The binder covered a largely helical surface of a TIGR02444 family protein from Alcanivoracaceae, where a patch of tryptophan and leucine side chains lay beside a polar region rich in arginine and glutamate. All structures and binding effects described here were computed, not measured.

Target sequence: MTEDTLWTFALRLWRRADVERQCLRLQDEYQVPVAAVLAALWLSRRPSPADAALGRRLLARAEIMEKDYLRPLREVRRRAAAESWARELKRQIQEAELEAERLLLNQLADMAQGAPPTDQPVSALSWLLMVAPEAGVCQGLQATLEALCEAVEASP

Starting sequence of the 80-residue minibinder: SERERIIRAAVEAAYAAKVRRGQRIQARNAEYDPEVVEDSSNYFESFLWGQVEEMQEDGKSLEEILAVIEEIKKELEAEE

Here is the predicted structure of the unmutated complex.
Amino acid sequence: MTEDTLWTFALRLWRRADVERQCLRLQDEYQVPVAAVLAALWLSRRPSPADAALGRRLLARAEIMEKDYLRPLREVRRRAAAESWARELKRQIQEAELEAERLLLNQLADMAQGAPPTDQPVSALSWLLMVAPEAGVCQGLQATLEALCEAVEASP
Amino acid sequence: SERERIIRAAVEAAYAAKVRRGQRIQARNAEYDPEVVEDSSNYFESFLWGQVEEMQEDGKSLEEILAVIEEIKKELEAEE
């Protein structure tokens, strides 16, 4: 694996329709923030053990940004997109949404930099479970995480 | 600035390519609705801007940055 930044890694995954579809399903059906999913997958590419404490911190930061900024901005953008008279309003909301997403991914990347190395491989699912704790009691969420891992592992 | 304007135009072109790809997928798959296309395209643009900013912090030239954006745009324009 090449040493990608979180941004380069995220962009590479987002060019794959099967991967982005599973991430959006996690967001829309299970309220798991896309940024947290991407950070977890990114960490799984390092020789770094899955860390429940780090996973909780990543998820907590992403949930705050989702609640306070991203979900409200997304809702207003979607509403503006449905109105022909609101095209410029929609674009300005979209720019704010992009800035909030950029701030969040930078924050998660910085937090992830503190993860200690290990010699043993760590599965993507192990890291995803750290940012999706309800998977243990939600079969649909568990299945979606497994489908995402399969999509990611199906070649670069 | 002129540099920023040129980069923004390239990002907008790649964003448009992402939207068109999503629309092609939607045309073949009724489960893929317009809100999914919009959300997916927004994430793409956010990630592309993130990579562009990293390239600028690394001192990459305008030509190097445009080449990366163009390569990504061409990949999106390929059928898949």

The binder's second helix supplied most of the contacts, with additions from the first and third. Each mutant was made from the current lead, the best binder up to that point, and compared with it.

## Mutant 1: Glu31Asp

The Glu31Asp mutant was predicted to bind about as well as the starting design. The glutamate, in a binder loop, had no steady partner, whereas aspartate formed a salt bridge with target Arg21. Exposed ion pairs compete with water, which may explain the lack of benefit. The starting design remained the lead.

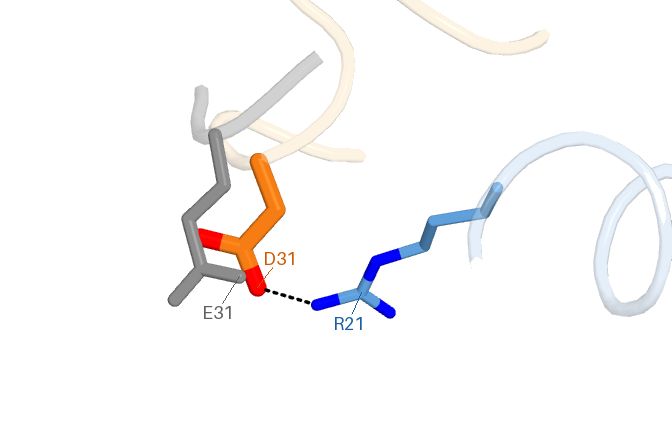
Glu31Asp and target Arg21, with the old side chain in gray, the new one in orange and the target residue in blue. The close-ups each come from a single predicted structure, whose polar contacts are dashed; the text counts only contacts that most of the models share.

## Mutant 2: Glu35Gln and Leu48Asp

Swapped into the second helix, Glu35Gln and Leu48Asp severely impaired predicted binding and were dropped. Binder Glu35 had grazed target Arg78, and binder Leu48 had rested against target Leu11. The mutant could not be placed confidently, so its contacts were unknown. A charge beside a nonpolar patch was a plausible cause, though the two effects were not separated.

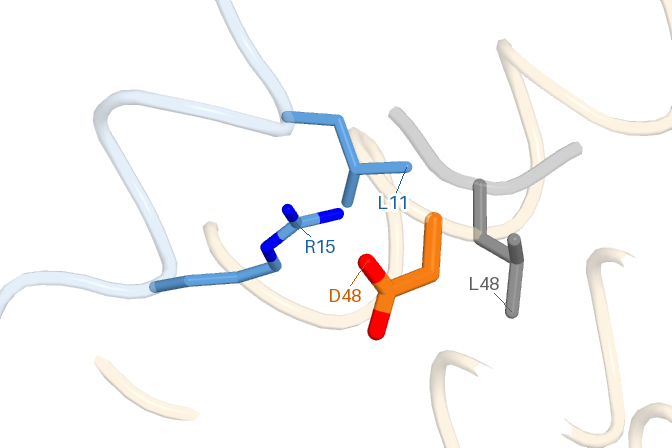
Leu48Asp near target Leu11 and Arg15, with the mutant laid onto the earlier design's pose.

## Mutant 3: Glu38Gln

With Glu38Gln, computed affinity stayed about level, and the lead was unchanged. This second-helix glutamate had formed salt bridges with target Arg77 and Lys90. Glutamine, similar in length but neutral, gave up both and lay against Arg77, suggesting that the charge itself was dispensable.

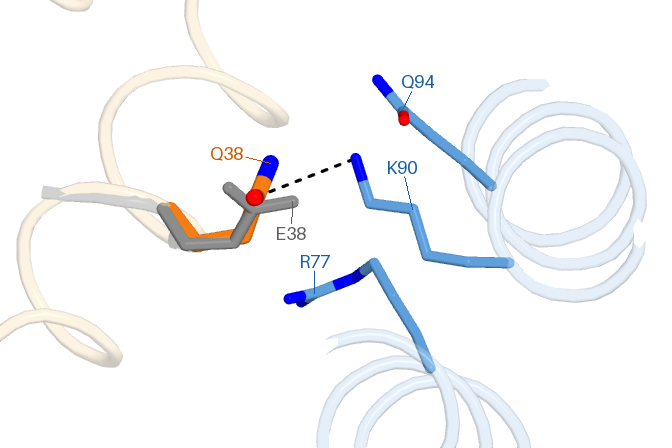
Glu38Gln with target Arg77, Lys90 and Gln94.

## Mutant 4: Asp39Glu and Phe44Met

Together, Asp39Glu and Phe44Met neither helped nor hurt modelled binding, and were not kept. In the second helix, binder Asp39 had paired with target Arg77 and Arg78 while sitting near the like-charged target Asp28. Glutamate paired with target Arg74 and Arg78, touched Leu24 and hydrogen-bonded to Gln27, but approached another target acid, Glu97. Methionine only brushed target Leu11 and Trp14, where phenylalanine had packed against Leu11. Gains and losses may have cancelled.

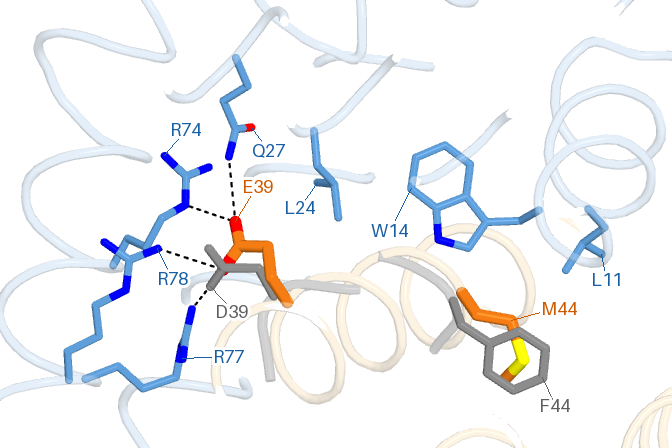
Asp39Glu and Phe44Met among target residues including Leu11, Trp14, Arg74, Arg77 and Arg78.

## Mutant 5: Phe47Leu

The Phe47Leu mutant was expected to bind less tightly than the current lead and was set aside. From the second helix, the phenylalanine ring had nestled among target Trp7, Ala10, Leu11, Trp14, Leu38 and Leu105. Leucine no longer reached Leu38 or Leu105. Being nonpolar was apparently not enough: the side chain also had to fill the pocket.

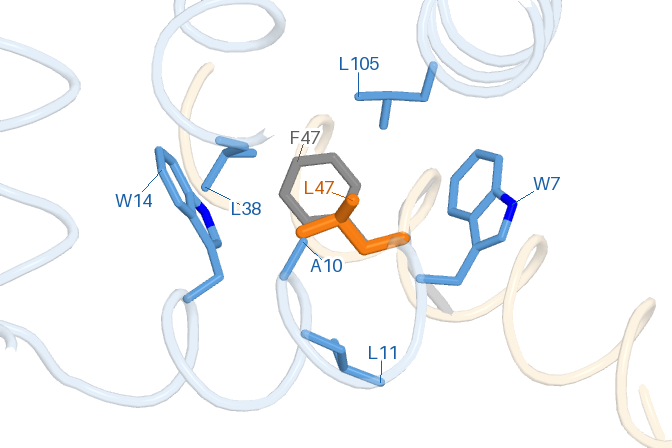
Phe47Leu among target Trp7, Ala10, Leu11, Trp14, Leu38 and Leu105.

## Mutant 6: Lys18Pro and Phe47Leu

Introducing Lys18Pro with Phe47Leu greatly weakened predicted binding, and the pair was discarded. Leucine again fell short of target Leu38 and Leu105. In the binder's first helix, proline lost the lysine's salt bridge to target Glu20 and its hydrogen bond to the backbone of target Trp14. The decline exceeded that of Phe47Leu alone, perhaps through these losses or because proline disrupts helices.

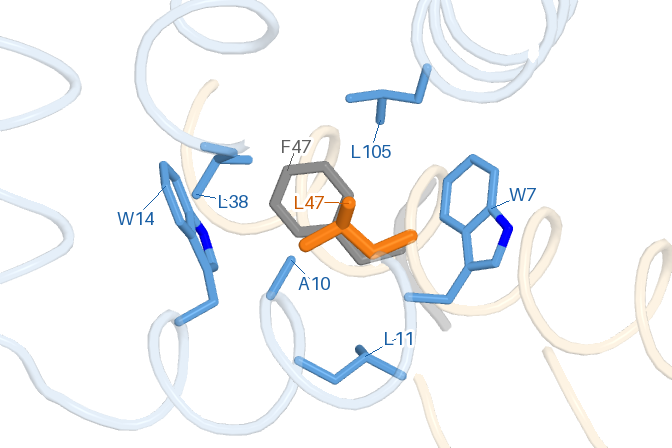
Phe47Leu in the double mutant, with target residues including Trp7, Trp14, Leu38 and Leu105.

## Mutant 7: Glu12Ser and Ile72Leu

With Glu12Ser and Ile72Leu, computed affinity held roughly steady, and neither was adopted. In the first helix, serine gave up only a faint contact with target Arg91. In the third, leucine lay against target Leu11 and Arg15 as isoleucine had, apparently offering a comparable nonpolar surface.

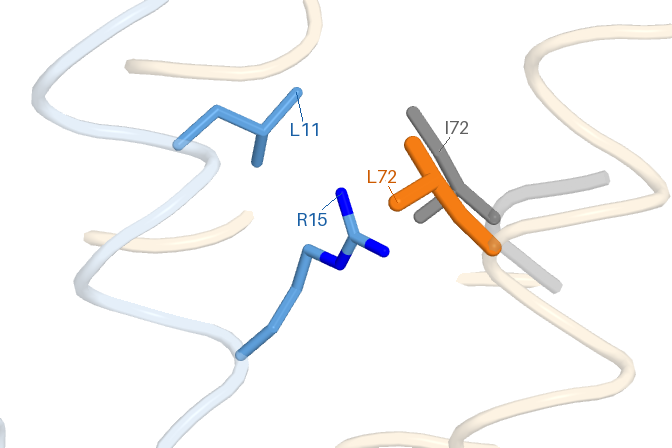
Ile72Leu with target Leu11 and Arg15.

## Mutant 8: Asn42Asp and Gln51Met

Evaluated together, the second-helix mutations Asn42Asp and Gln51Met made little difference to modelled binding, and the current lead stood. Aspartate kept the asparagine's hydrogen bond to target Gln94 and added a salt bridge with Arg77, perhaps offset by repulsion from nearby target Glu97. Methionine simply rested on target Leu11, as glutamine had.

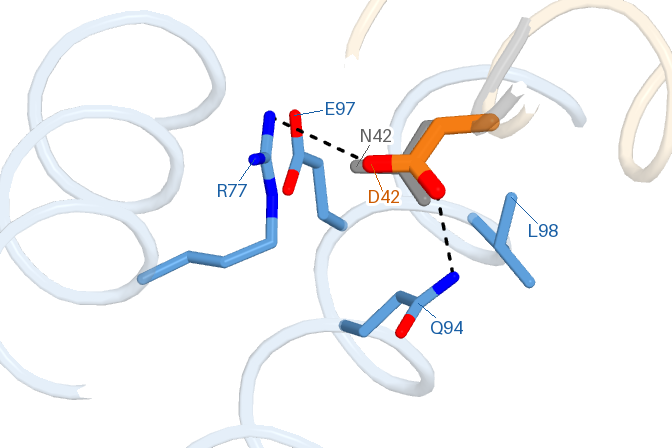
Asn42Asp with target Arg77, Gln94, Glu97 and Leu98.

## Mutant 9: Arg21His and Phe47Lys

The mutant carrying Arg21His and Phe47Lys was predicted to bind far less tightly and was dropped. Binder Arg21, in the first helix, had hydrogen-bonded to the backbone of target Arg15, while histidine merely skimmed target Ala17. Lysine paired with target Glu101 but lost contact with Ala10, Leu38 and Leu105. A charged chain probably suited the nonpolar pocket poorly, although either mutation may have contributed.

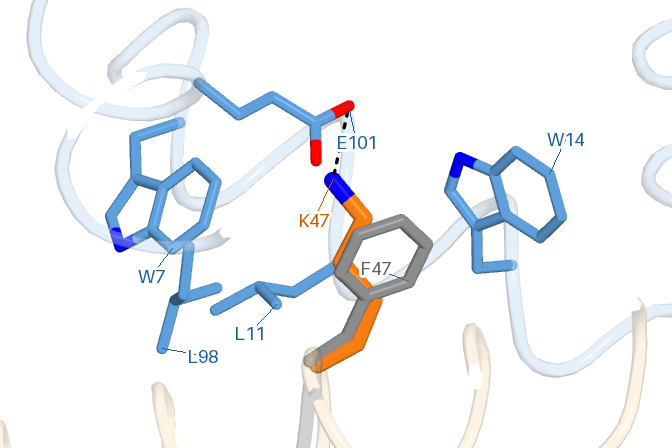
Phe47Lys with target Trp7, Leu11, Trp14, Leu98 and Glu101, the old binder laid onto the new pose.

## Mutant 10: Glu35Asp and Ser40Gly

Placed in the second helix, Glu35Asp and Ser40Gly boosted predicted binding, and this mutant became the current lead. Aspartate settled against target Arg78, which glutamate had only grazed. Glycine kept the backbone hydrogen bond to target Trp14 but lost the serine's bond to target Glu20. Elsewhere, binder Glu38 gained packing against target Arg77, and binder Lys18 lost its hydrogen bond to the target backbone. Smaller side chains may have let the helix seat better, but neither mutation could be credited alone.

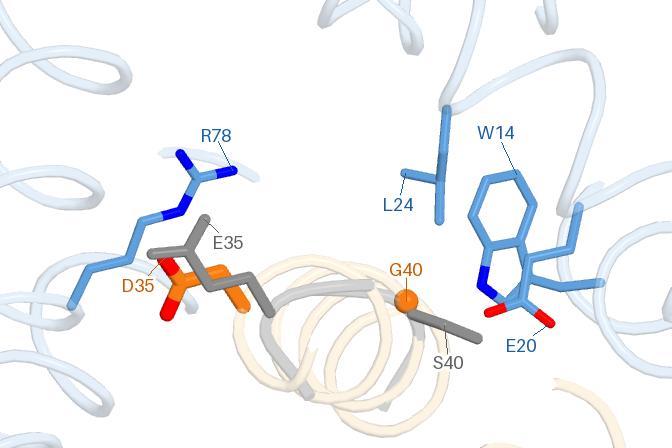
Ser40Gly and Glu35Asp with target Trp14, Glu20, Leu24 and Arg78.

## Mutant 11: Leu48Glu

With Leu48Glu, computed affinity fell steeply, so leucine stayed. It had only lightly touched target Leu11 in the current lead, and glutamate found no steady partner. The binder shifted, losing contacts that included the salt bridge from its Lys18 to target Glu20. As suspected for Leu48Asp, an acid here may have disturbed the binder's seating more broadly than one lost contact would suggest.

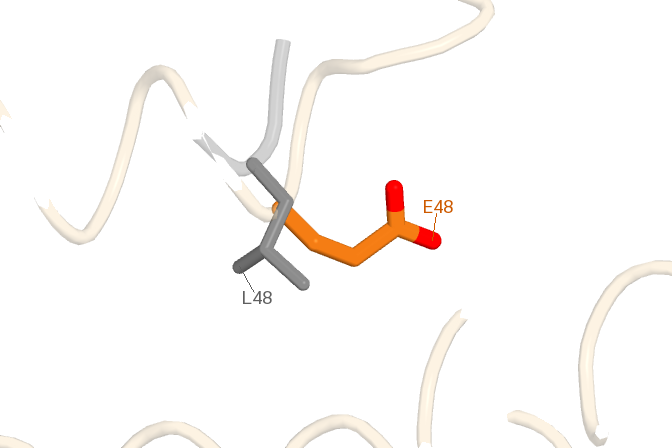
Leu48Glu, with the old binder laid onto the new pose and no target residue close enough to draw.

## Mutant 12: Glu75Asp

Glu75Asp neither helped nor hurt modelled binding and was not retained. Both acids formed a salt bridge from the third helix to target Arg15, whose flexible side chain could presumably accommodate either length.

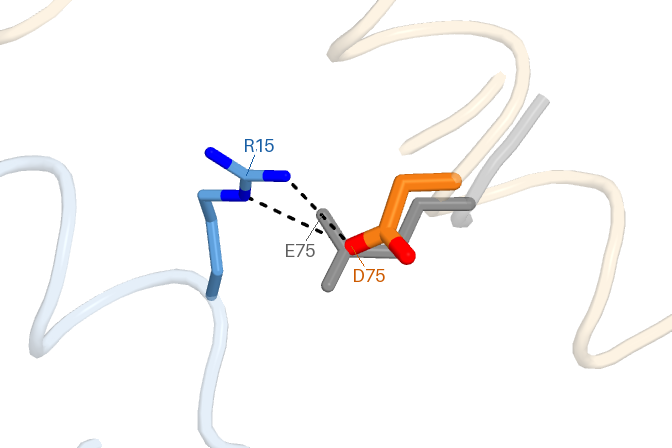
Glu75Asp with target Arg15.

## Mutant 13: Asp39Tyr

The Asp39Tyr mutant was expected to bind less tightly than the current lead, which was kept. Tyrosine lay against target Leu24 and Arg74 and hydrogen-bonded to Gln27 and Asp28, but forfeited the salt bridges to Arg77 and Arg78. Since glutamate had been tolerated in a double mutant, negative charge beside these arginines seemed more valuable than the added contacts.

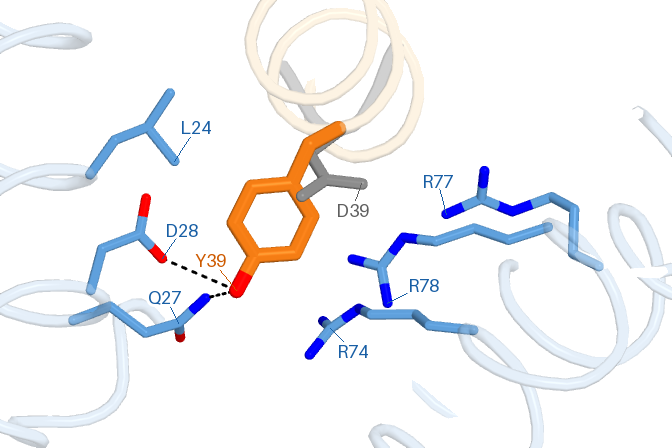
Asp39Tyr with target Leu24, Gln27, Asp28, Arg74, Arg77 and Arg78.

## Mutant 14: Gln51His

Swapped into the current lead, Gln51His strengthened predicted binding and was carried forward. Histidine preserved the glutamine's contact with target Leu11, and also packed against and hydrogen-bonded to target Thr8. The earlier methionine had reached only Leu11, so engaging Thr8 with a polar ring was the likely advantage.

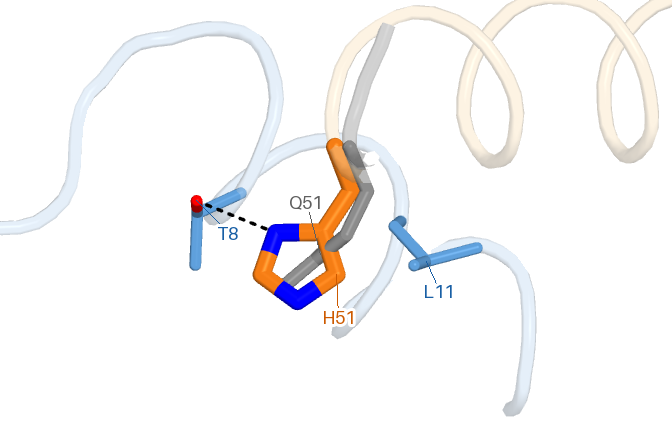
Gln51His with target Thr8 and Leu11.

## Mutant 15: Glu38Asp

With Glu38Asp, computed affinity declined, and glutamate was retained. The shorter acid lost the packing against target Arg77 and the salt bridges to Arg77 and Lys90, and sat near the like-charged target Glu20. Given the tolerance for glutamine, reach appeared to matter more here than negative charge.

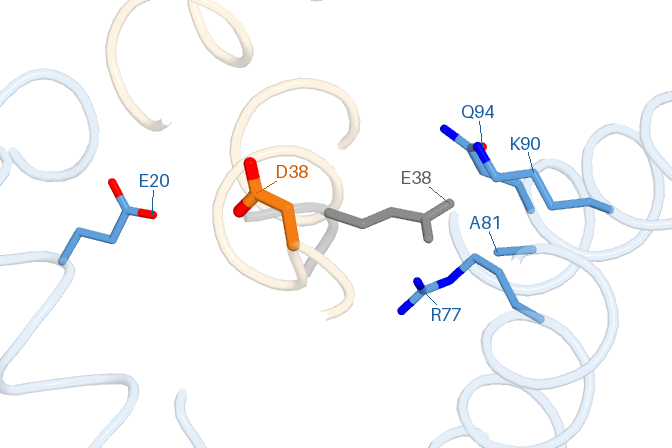
Glu38Asp with target Glu20, Arg77, Ala81, Lys90 and Gln94.

## Mutant 16: Ile72Val

Ile72Val left modelled binding about the same and was not adopted. Valine rested against target Arg15 as isoleucine had. Together with the leucine mutant, this suggested that the site accepted several aliphatic shapes.

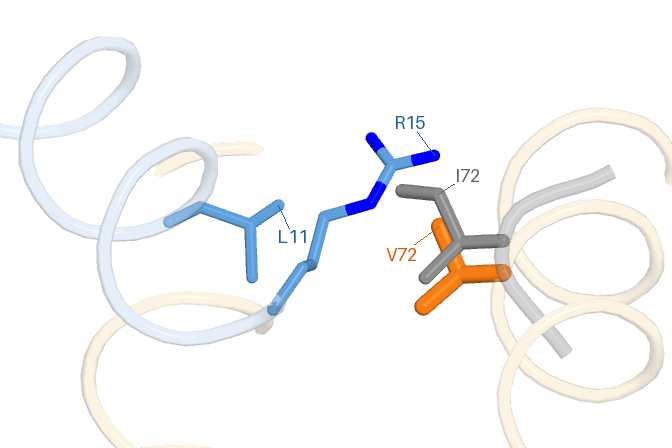
Ile72Val with target Leu11 and Arg15.

## Mutant 17: Glu38Lys and Tyr43Arg

The mutant carrying Glu38Lys and Tyr43Arg was predicted to bind far less tightly and was discarded. Lysine lost the glutamate's hold on target Arg77 and Lys90. Binder Tyr43, also in the second helix, had packed among target Trp14, Leu24, Gln27, Val34 and Glu101, hydrogen-bonding to Gln27 and Arg74. Arginine paired with target Glu101, but lost Leu24 and brought positive charge near Arg74. Both cations probably suited this basic region poorly, though their effects were not separated.

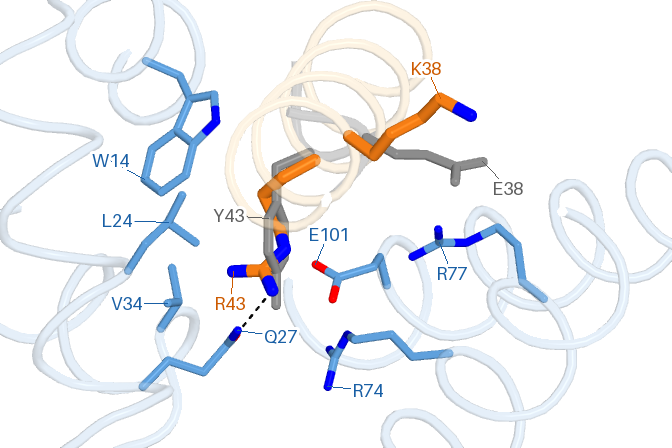
Tyr43Arg and Glu38Lys among target residues including Trp14, Leu24, Arg74, Arg77 and Glu101.

## The resulting design

The best design was mutant 14, combining Glu35Asp, Ser40Gly and Gln51His. It was predicted to bind far better than the starting design, with a confidently modelled interface.

Final sequence: SERERIIRAAVEAAYAAKVRRGQRIQARNAEYDPDVVEDGSNYFESFLWGHVEEMQEDGKSLEEILAVIEEIKKELEAEE

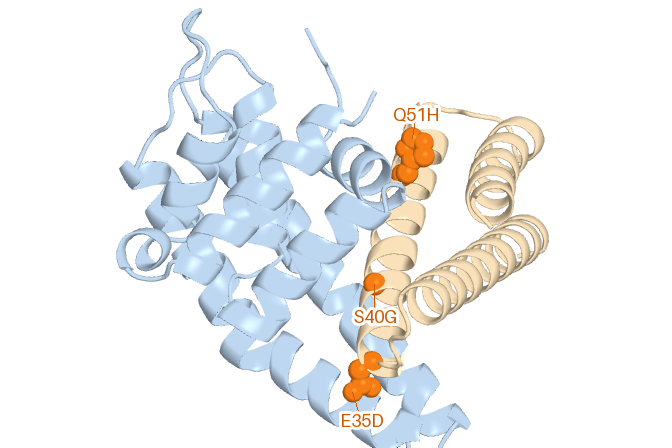
The final complex, with the target pale blue, the binder pale orange and side chains that differ from the start as orange spheres.

The predictions favored an interface carried by the binder's second helix. Its Phe47 filled the pocket around target Trp7 and Trp14, supported by the binder's nonpolar Leu48 and probably by its Tyr43, which was never changed alone. Toward the target's arginines, they favored an acid at binder position 39 and the reach of glutamate or glutamine at 38. Binder Asp35 and Gly40 were preferred as a pair, and His51 added a hold on target Thr8. Binder positions 31, 72 and 75 tolerated conservative changes.

The predictions argued against a smaller side chain at binder position 47, an acid at 48, aspartate at 38 and tyrosine at 39. On the weaker evidence of double mutants, they also disfavored proline at 18 and positive charge at 38, 43 or 47.